# Editing an antibody Fv against a DUF1905 domain-containing protein

The target, a bacterial DUF1905 domain-containing protein: MEWTWVGEIVEWRGPSPHHFVMTPDFVSLALREISPALTYGWGAIPVEVVLGATTFTTSLFPRGHDYAVPLKLAVRSAEGVSLGDRVHIAIRVRT

The starting Fv: VH: QVQLQESGPGLVAPSQSLSITCTVSGFSLTKNGVNWVRQPPGKGLEWLGMIQADGSTKYNSALKSRLSISKDNSKSQVFLKMNSLHTDDTARYYCARFGIRGADYWGQGTTVTVSS VL: DIVLTQSPASLSASVGETVTITCRASGNIFSRLAWYQQKQGKSPQLLVYYASNLFDGVPSRFSGSGSGTQYSLKINSLQPDDFGSYYCQHFVNSLTFGGGTKLEIK

The two are predicted to dock like this:
């Protein structure tokens, strides 16, 4: 269960963290179909993420009908990316 | 116009150290990483390491103990140092930009011969 | 570190033929794979990034495909300028290359 797409780095005043890439429709639909089996509590989905040359783990955060992929400062600094940049990102659901 | 150019010593004795400078233009070292890659005569490409936008480094695990990569953002220069040279280190050495599309621009390379 | 196994190591073909070169990864690389062409005596040149995207100025007769651990570069209707060496590279934590494929004129 893995997906890759091009997304824009955006910022919200949401629960945290401050920087995200949103899942596109085809990923959001697939995640909603399987999310009851993958989550507990607040609907967070544990993932491995690949961005540029960096691989890291985090949890997807539901937002509307989509999911937010958090991008920590250490990852953004290493890759030289910032708010408004379009990036190639991949996720793999961890079970 | 993105450009990279390597400058190295040409000939180096075994057991000594190799130092190569990559001078870049047309992009910022604060926004892109730079790879080091070598190619022995008649052989394939071997990734040596990279320095990322924030100055953090990654190294080929087989060579890590002998490698050091650093940079000077203000001079647009990236530096490769390799210690304890042996004749198997004879190769053409390249630097290449790591961008959002991989290693998209390469220098022309500089040949280093390790010989007595 | 993830190892890339490239095959074939060498390949002979005629102008106008279609060839396929493969790159197999020892672990998932999430389509973080690039293909390079190297002509004799020249620096490598990027052909394909993120498994399937053509770099600027690369002819459409080149195409990349694959996911997970299996990737391919296909060259339709070979031209004389296409002969040389081809390398895959991944960039998941390390940035290692495949062993290369030498494409020779038959």
């Amino acid at each position: 269960m893995e997906w890759t797409w091009v997304g824009e780095i955006v910022e919200w005043r949401g629960p945290s963290p401050h920087h995200f890439v949103m899942t596109p429709d085809f990923v959001s639909l697939a995640l909603r179909e399987i999310s009851p089996a993958l989550t507990y509590g607040w609907g967070a989905i544990p993932v491995e993420v690949v961005l540029g040359a960096t691989t890291f783990t985090t949890s997807l955060f539901p937002r509307g009908h989509d999911y937010a992929v958090p991008l920590k400062l250490a990852v953004r600094s290493a890759e030289g990316v910032s708010l408004g940049d379009r990036v190639h990102i991949a996720i793999r659901v961890r079970t | 116009q993105v450009q990279l150019q390597e400058s190295g010593p040409g000939l180096v004795a075994p057991s000594q150290s190799l130092s190569i400078t990559c001078t870049v233009s047309g992009f910022s070292l604060t926004k892109n990483g730079v790879n080091w890659v070598r190619q022995p005569p008649g052989k394939g490409l071997e990734w040596l390491g990279m320095i990322q936008a924030d100055g953090s480094t990654k190294y080929n695990s087989a060579l890590k103990s002998r490698l050091s990569i650093s940079k000077d953002n203000s001079k647009s220069q990236v530096f490769l140092k390799m210690n304890s040279l042996h004749t198997d280190d004879t190769a053409r050495y390249y630097c290449a930009r790591f961008g959002i599309r991989g290693a998209d621009y390469w220098g022309q390379g500089t040949t280093v011969t390790v010989s007595s | 570190d993830i190892v890339l196994t490239q095959s074939p190591a060498s390949l002979s073909a005629s102008v106008g033929e279609t060839v396929t070169i493969t790159c197999r990864a020892s672990g998932n690389i999430f389509s973080r794979l690039a293909w390079y062409q190297q002509k004799q005596g020249k620096s490598p040149q990027l052909l394909v990034y993120y498994a399937s995207n053509l770099f600027d100025g690369v002819p459409s007769r080149f195409s990349g495909s694959g996911s997970g651990t299996q990737y391919s570069l296909k060259i339709n209707s070979l031209q004389p300028d296409d002969f040389g060496s081809y390398y895959c590279q991944h960039f998941v934590n390390s940035l290692t290359f495949g062993g290369g494929t030498k494409l020779e004129i038959k």

Binder residues are labelled HC (heavy chain) or LC (light chain) and numbered sequentially along each chain; unlabelled residues are the target's. The LC lies against strands bearing Glu2, Val50, His88 and Arg92. The HC meets the Gly52–Ala53 loop and a helix carrying Ser77, Ala78 and Glu79.

All structures and outcomes here are computed, not measured, and may be mistaken. Each variant is compared with the parent sequence, the best design up to that point.

## The helix and the strands

The first variant has asparagine in place of HC Asp54, which rests against Ser77 and Ala78 and hydrogen-bonds to the Ala78 backbone. The predicted outcome is a gain in binding. HC Asn54 keeps the packing and now bonds to Ser77, both backbone to backbone and through a further hydrogen bond. A neutral amide, able to donate as well as accept, probably suits the helix's carbonyl oxygens better than a carboxylate. The edit is carried forward.

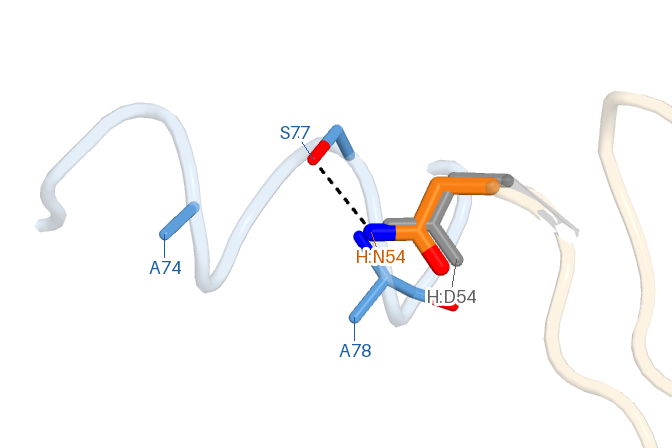
Asparagine (orange) replaces HC Asp54 (gray) beside target Ala74, Ser77 and Ala78 (blue). In every panel, a dashed line is a polar contact in that particular model; the text follows the consensus of the predictions, so the two can differ.

Next come leucine in place of HC Asn54, histidine in place of LC Tyr50, which packs against His88, and valine in place of LC Phe91, which grazes Gly52 and Ala53. With these edits, predicted binding weakens sharply, and no reliable complex emerges. Losing the amide may matter, but this variant cannot separate the three edits.

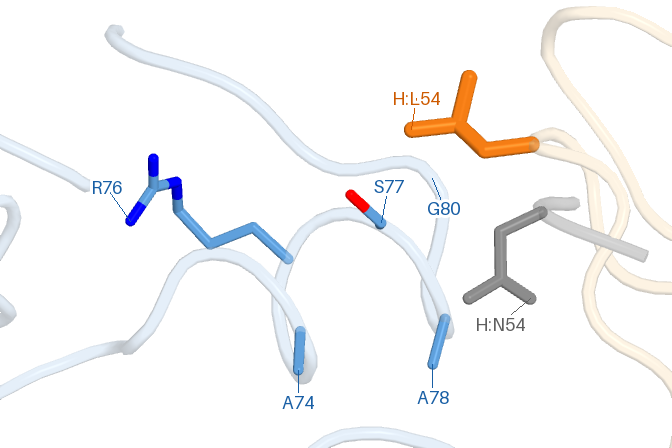
Leucine replaces HC Asn54 near target Ser77 and Ala78.

HC Gln52 touches Ala78 and bonds to Glu79, LC Asn28 bonds to Glu2, and LC Phe30 covers Glu2, Val50, Ala90 and Arg92. The variant with tryptophan, threonine and alanine in their respective places loses much of its predicted affinity. Its position on the target is uncertain, and either chain could be responsible.

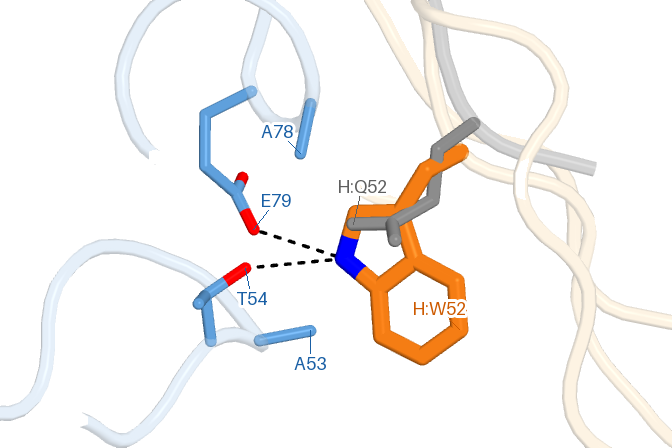
Tryptophan replaces HC Gln52 near target Thr54, Ala78 and Glu79.

Another variant has leucine in place of LC Phe30, threonine in place of LC Arg32 and aspartate in place of LC Ser52. The arginine bonds to Thr4 and the backbones of Val50 and His88, while the serine has no lasting contact. Following these edits, the Fv is expected to bind more tightly.

LC Leu30 lies against Glu48, Ala90, Ile91 and Arg92, LC Thr32 touches Val50, and LC Asp52 stays clear of the target. HC Ile100 also reaches Val87, and LC Leu95 reaches Ala53. Smaller side chains may let the surfaces settle together, although no single edit can be credited. All three enter the parent sequence.

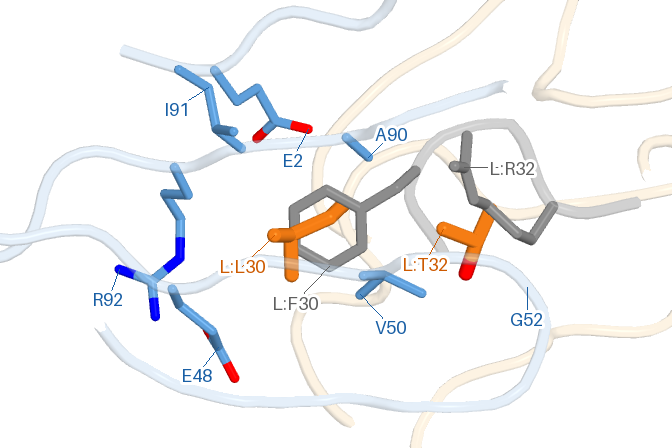
Leucine and threonine replace LC Phe30 and LC Arg32 near target Glu48, Val50, Ala90 and Arg92.

HC Ala53 shares a backbone hydrogen bond with Ala78, HC Phe98 covers Gly52 and Ala53, and LC Leu95 touches Ala53. With histidine, arginine and histidine in their respective places, the modelled Fv engages the target far less strongly than the parent sequence. No convincing pose remains. Crowding at the helix or polar groups against the nonpolar loop could each contribute.

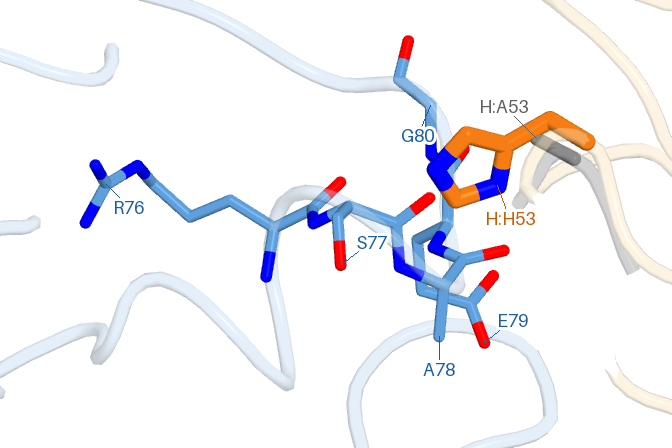
Histidine replaces HC Ala53 near target Ser77 to Gly80, with the variant laid onto the parent's pose.

## The strand face around Ala90

Consider alanine in place of LC Leu30, which spans Glu48, Ala90, Ile91 and Arg92. Against the parent sequence, this variant loses heavily on predicted affinity. The alanine touches only Glu2, though LC Asn28 picks up Arg92. A methyl group seems too small to cover this patch.

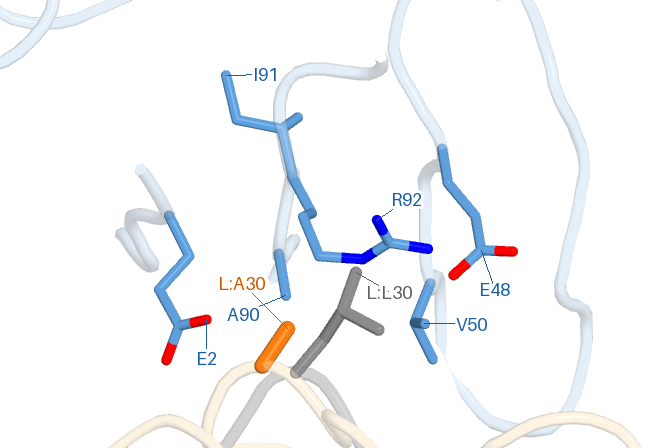
Alanine replaces LC Leu30 near target Glu2, Glu48, Ala90 and Arg92.

Tyrosine in place of LC Leu30 sets a larger side chain over the same residues. The computed outcome is a large loss of binding. Tyrosine packs against Glu2, Val50 and Arg92 and bonds to Glu48 and Arg92, but gives up Ala90 and Ile91, while HC Ile100 leaves Val87. Since phenylalanine was accommodated in earlier designs, the hydroxyl may be what draws the ring away from Ala90. New hydrogen bonds need not repay lost packing.

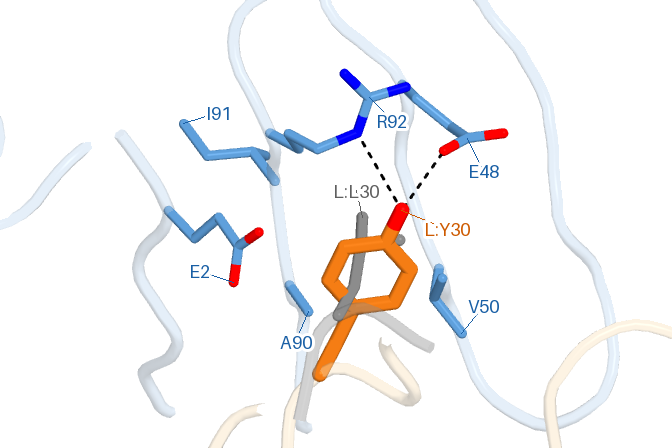
Tyrosine replaces LC Leu30 near target Glu48, Val50, Ala90 and Arg92.

## The loop and the interface margins

The next variant has leucine in place of HC Met50, which packs against Ala53, asparagine in place of LC Ser31, which brushes Glu2 and Thr4, and leucine in place of LC Asn53, which skims His88. With these edits, modelled binding weakens. LC Leu53 gains packing with His88, but HC Leu50 scarcely reaches Ala53 and LC Asn31 only grazes Thr4. HC Lys58 loses its bond to the Ala53 backbone, and LC Leu30 trades Ile91 for Glu2. A looser hold on the loop is one possible cause.

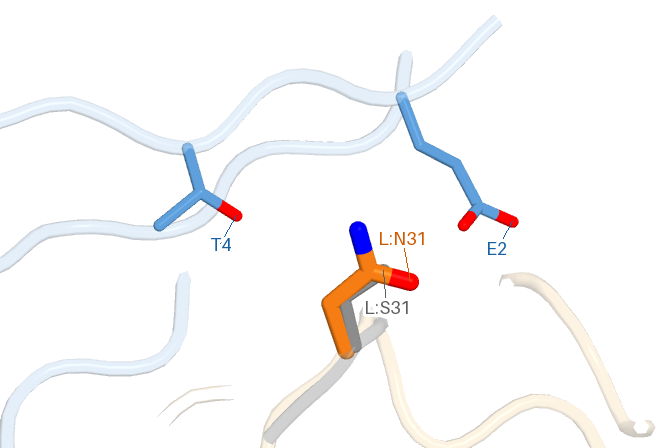
Asparagine replaces LC Ser31 beside target Glu2 and Thr4.

HC Gln52 now bonds to both Thr54 and Glu79 while touching Ala78. The variant with lysine in its place suffers a large drop in predicted affinity and has no dependable pose. Although a positive charge might seem to suit Glu79, lysine can only donate hydrogen bonds and probably cannot reproduce the amide's bridge.

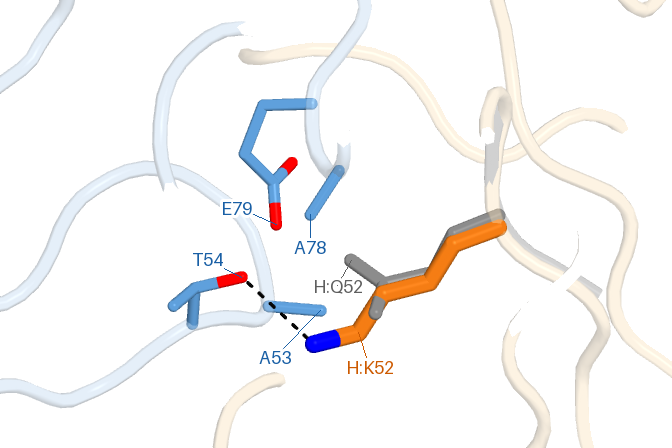
Lysine replaces HC Gln52 near target Thr54, Ala78 and Glu79.

Serine in place of LC Asn53 shortens a side chain that only skims His88. Following this edit, the Fv is predicted to bind less tightly. The serine makes no persistent contact, but so small a difference does not readily explain the result.

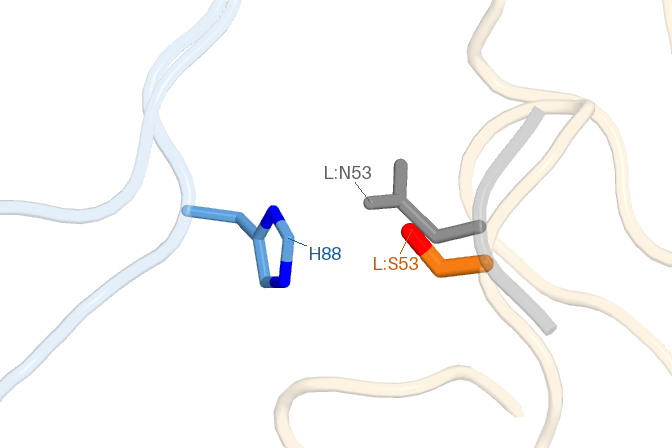
Serine replaces LC Asn53 near target His88.

Now take tyrosine in place of LC Asn28, which hydrogen-bonds to Glu2. The modelled variant engages the target more strongly than the parent sequence. Tyrosine packs against Arg92, and the LC Ser31 backbone gains a bond to Glu2. An aromatic ring offers arginine a broad surface, which plausibly adds packing while Glu2 still has a partner. This edit is retained.

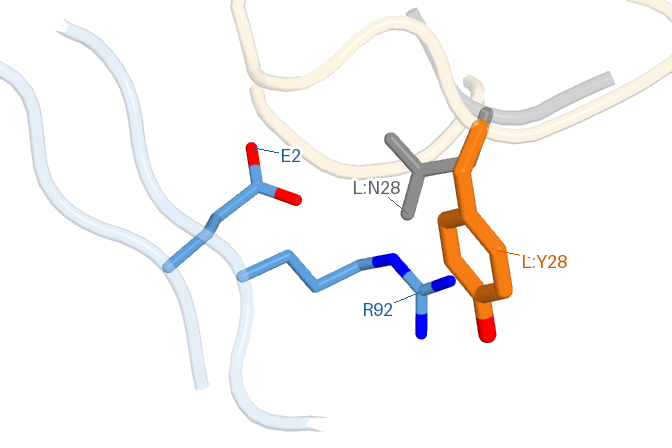
Tyrosine replaces LC Asn28 near target Glu2 and Arg92.

The following variant has serine in place of HC Thr30, glutamate in place of LC Tyr49 and phenylalanine in place of LC Tyr50. The first two old residues lightly touch Gly80 and His88 respectively, while LC Tyr50 packs against Thr4 and His88. Against the parent sequence, the variant loses on computed affinity. HC Ser30 still grazes Gly80, LC Glu49 loses contact, and LC Phe50 keeps only His88. LC Leu30 also slips from Glu48 and Val50, and the LC Ser31 backbone from Glu2, suggesting a shift that cannot be assigned to one edit.

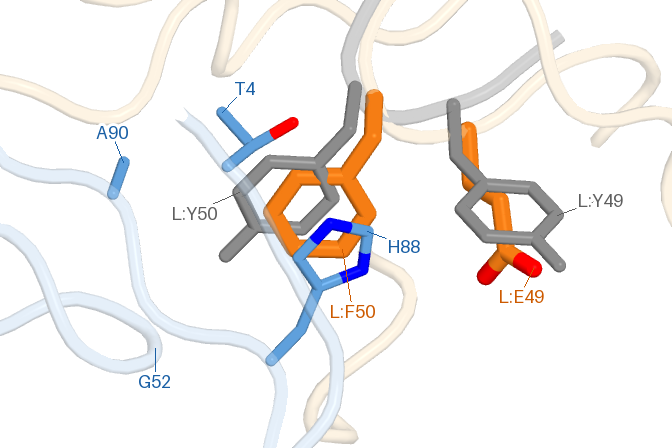
Glutamate and phenylalanine replace LC Tyr49 and LC Tyr50 near target Thr4 and His88.

Tyrosine in place of HC Phe98 adds a hydroxyl to the ring covering Gly52 and Ala53. The predicted outcome is a loss of binding. The ring keeps its packing and gains bonds to both residues' backbones, but LC Gly68 loses a backbone bond to Glu2. Burying the hydroxyl may cost more than its bonds return.

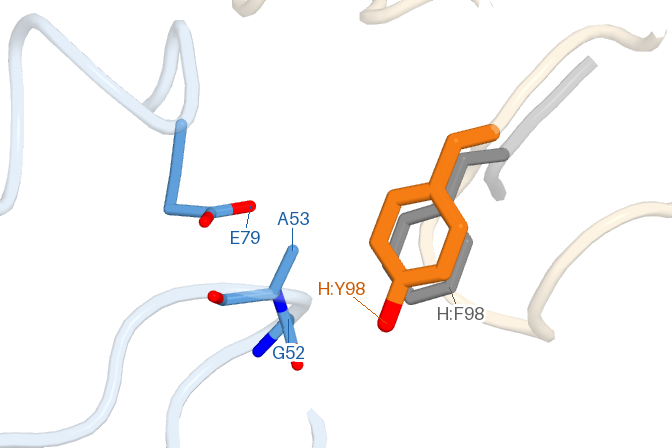
Tyrosine replaces HC Phe98 beside target Gly52, Ala53 and Glu79.

## Side chains facing the strands and helix

LC Leu30 now contacts Glu48, Val50, Ala90, Ile91 and Arg92. With serine in its place, predicted binding weakens greatly, and the model finds no settled pose. Like alanine, serine is probably too short, and its polarity is a poor match for Val50 and Ala90.

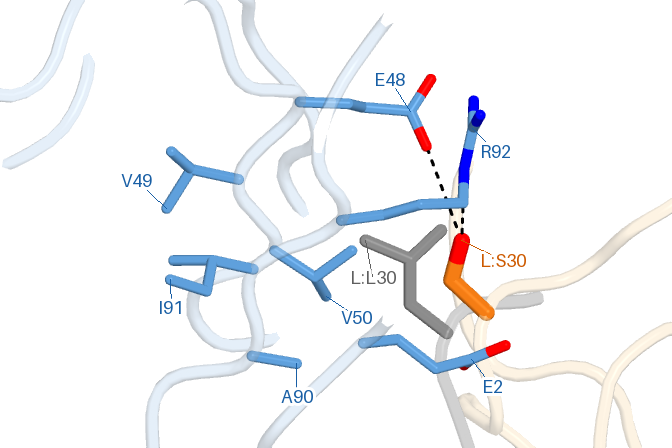
Serine replaces LC Leu30 near target Val50, Ala90, Ile91 and Arg92.

HC Ile100 only brushes Arg86 and His88. The variant with glutamate in its place keeps about the same predicted affinity. The glutamate grazes Arg86, Val87 and His88 without forming a salt bridge, and the LC Ser31 backbone bond to Glu2 disappears. This position seems peripheral enough to tolerate a charge. The parent sequence is unchanged.

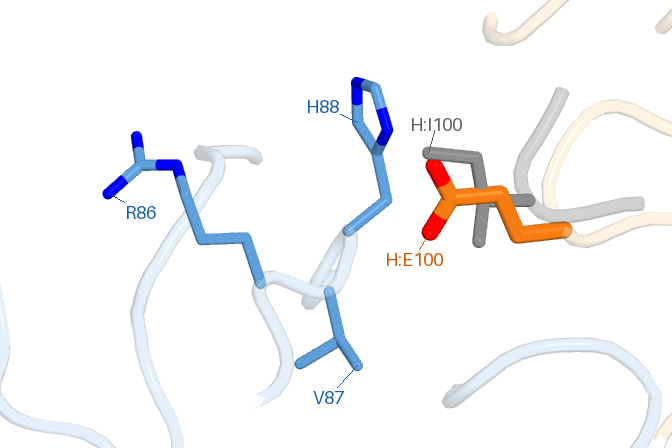
Glutamate replaces HC Ile100 near target Arg86, Val87 and His88.

Leucine in place of HC Asn54, now as a lone edit, alters the residue that bonds to Ser77 and rests against Ala78. Following this edit, the Fv is expected to bind far less tightly, with no trustworthy pose. Both aspartate and asparagine hydrogen-bond to this helix, so a polar side chain appears important. This edit could by itself account for the earlier loss when it was combined with two others.

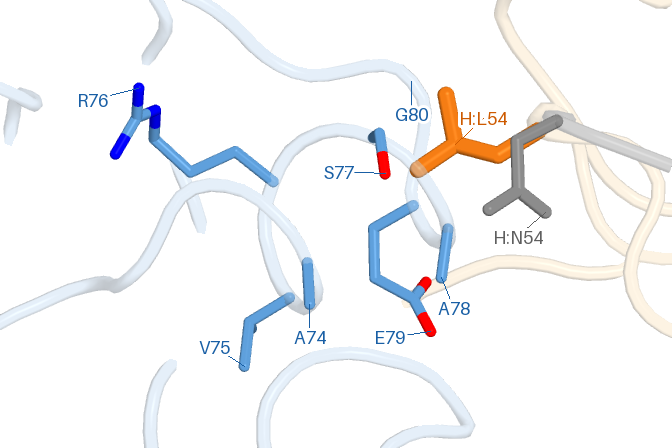
Leucine replaces HC Asn54 near target Arg76 to Gly80, with the variant laid onto the parent's pose.

Asparagine in place of LC Tyr50 removes the ring lying against Thr4 and His88. The modelled variant engages the target less strongly than the parent sequence. Asparagine touches and bonds to His88 but misses Thr4, and the LC Ser31 backbone bond to Glu2 is lost. The phenylalanine variant also missed Thr4, so tyrosine's full reach may matter.

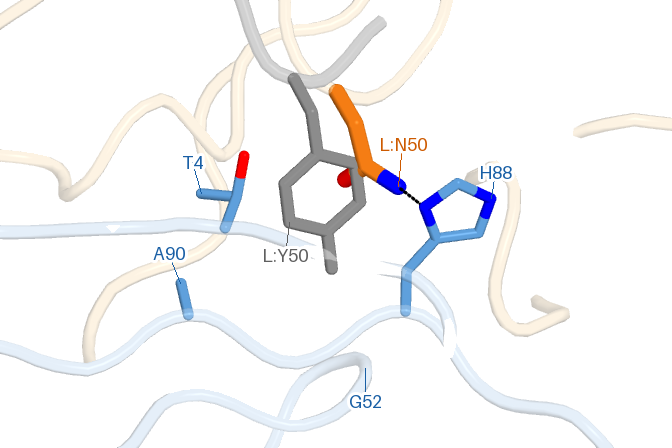
Asparagine replaces LC Tyr50 near target Thr4 and His88.

## The interface as a whole

The best design carries HC Asn54 with LC Tyr28, LC Leu30, LC Thr32 and LC Asp52. It is predicted to bind far better than the starting Fv, through a confidently modelled interface.

Its sequence: VH: QVQLQESGPGLVAPSQSLSITCTVSGFSLTKNGVNWVRQPPGKGLEWLGMIQANGSTKYNSALKSRLSISKDNSKSQVFLKMNSLHTDDTARYYCARFGIRGADYWGQGTTVTVSS VL: DIVLTQSPASLSASVGETVTITCRASGYILSTLAWYQQKQGKSPQLLVYYADNLFDGVPSRFSGSGSGTQYSLKINSLQPDDFGSYYCQHFVNSLTFGGGTKLEIK

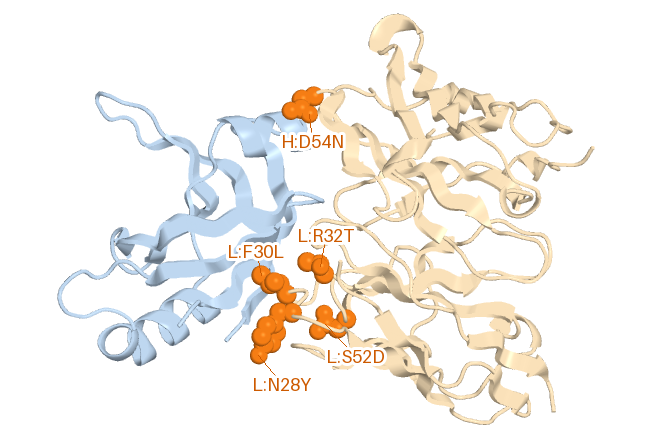
The final complex shows the target in pale blue, the binder in pale orange and the side chains that differ from the start as orange spheres.

At the helix, the predictions favor neutral amides: HC Asn54 for Ser77, and HC Gln52 to bridge Thr54 and Glu79. At the Gly52–Ala53 loop they favor nonpolar cover, with phenylalanine preferred to tyrosine at HC position 98. On the strands they favor the medium-sized, hydrophobic LC Leu30 over Val50 and Ala90, with LC Tyr28 against Arg92 and LC Tyr50 across Thr4 and His88. LC Asn53 is best left alone, whereas HC position 100 tolerates glutamate.

The predictions argue against leucine at HC position 54, lysine at HC position 52, and small side chains or tyrosine at LC position 30. They also warn against trading close packing on the strands for an extra hydrogen bond.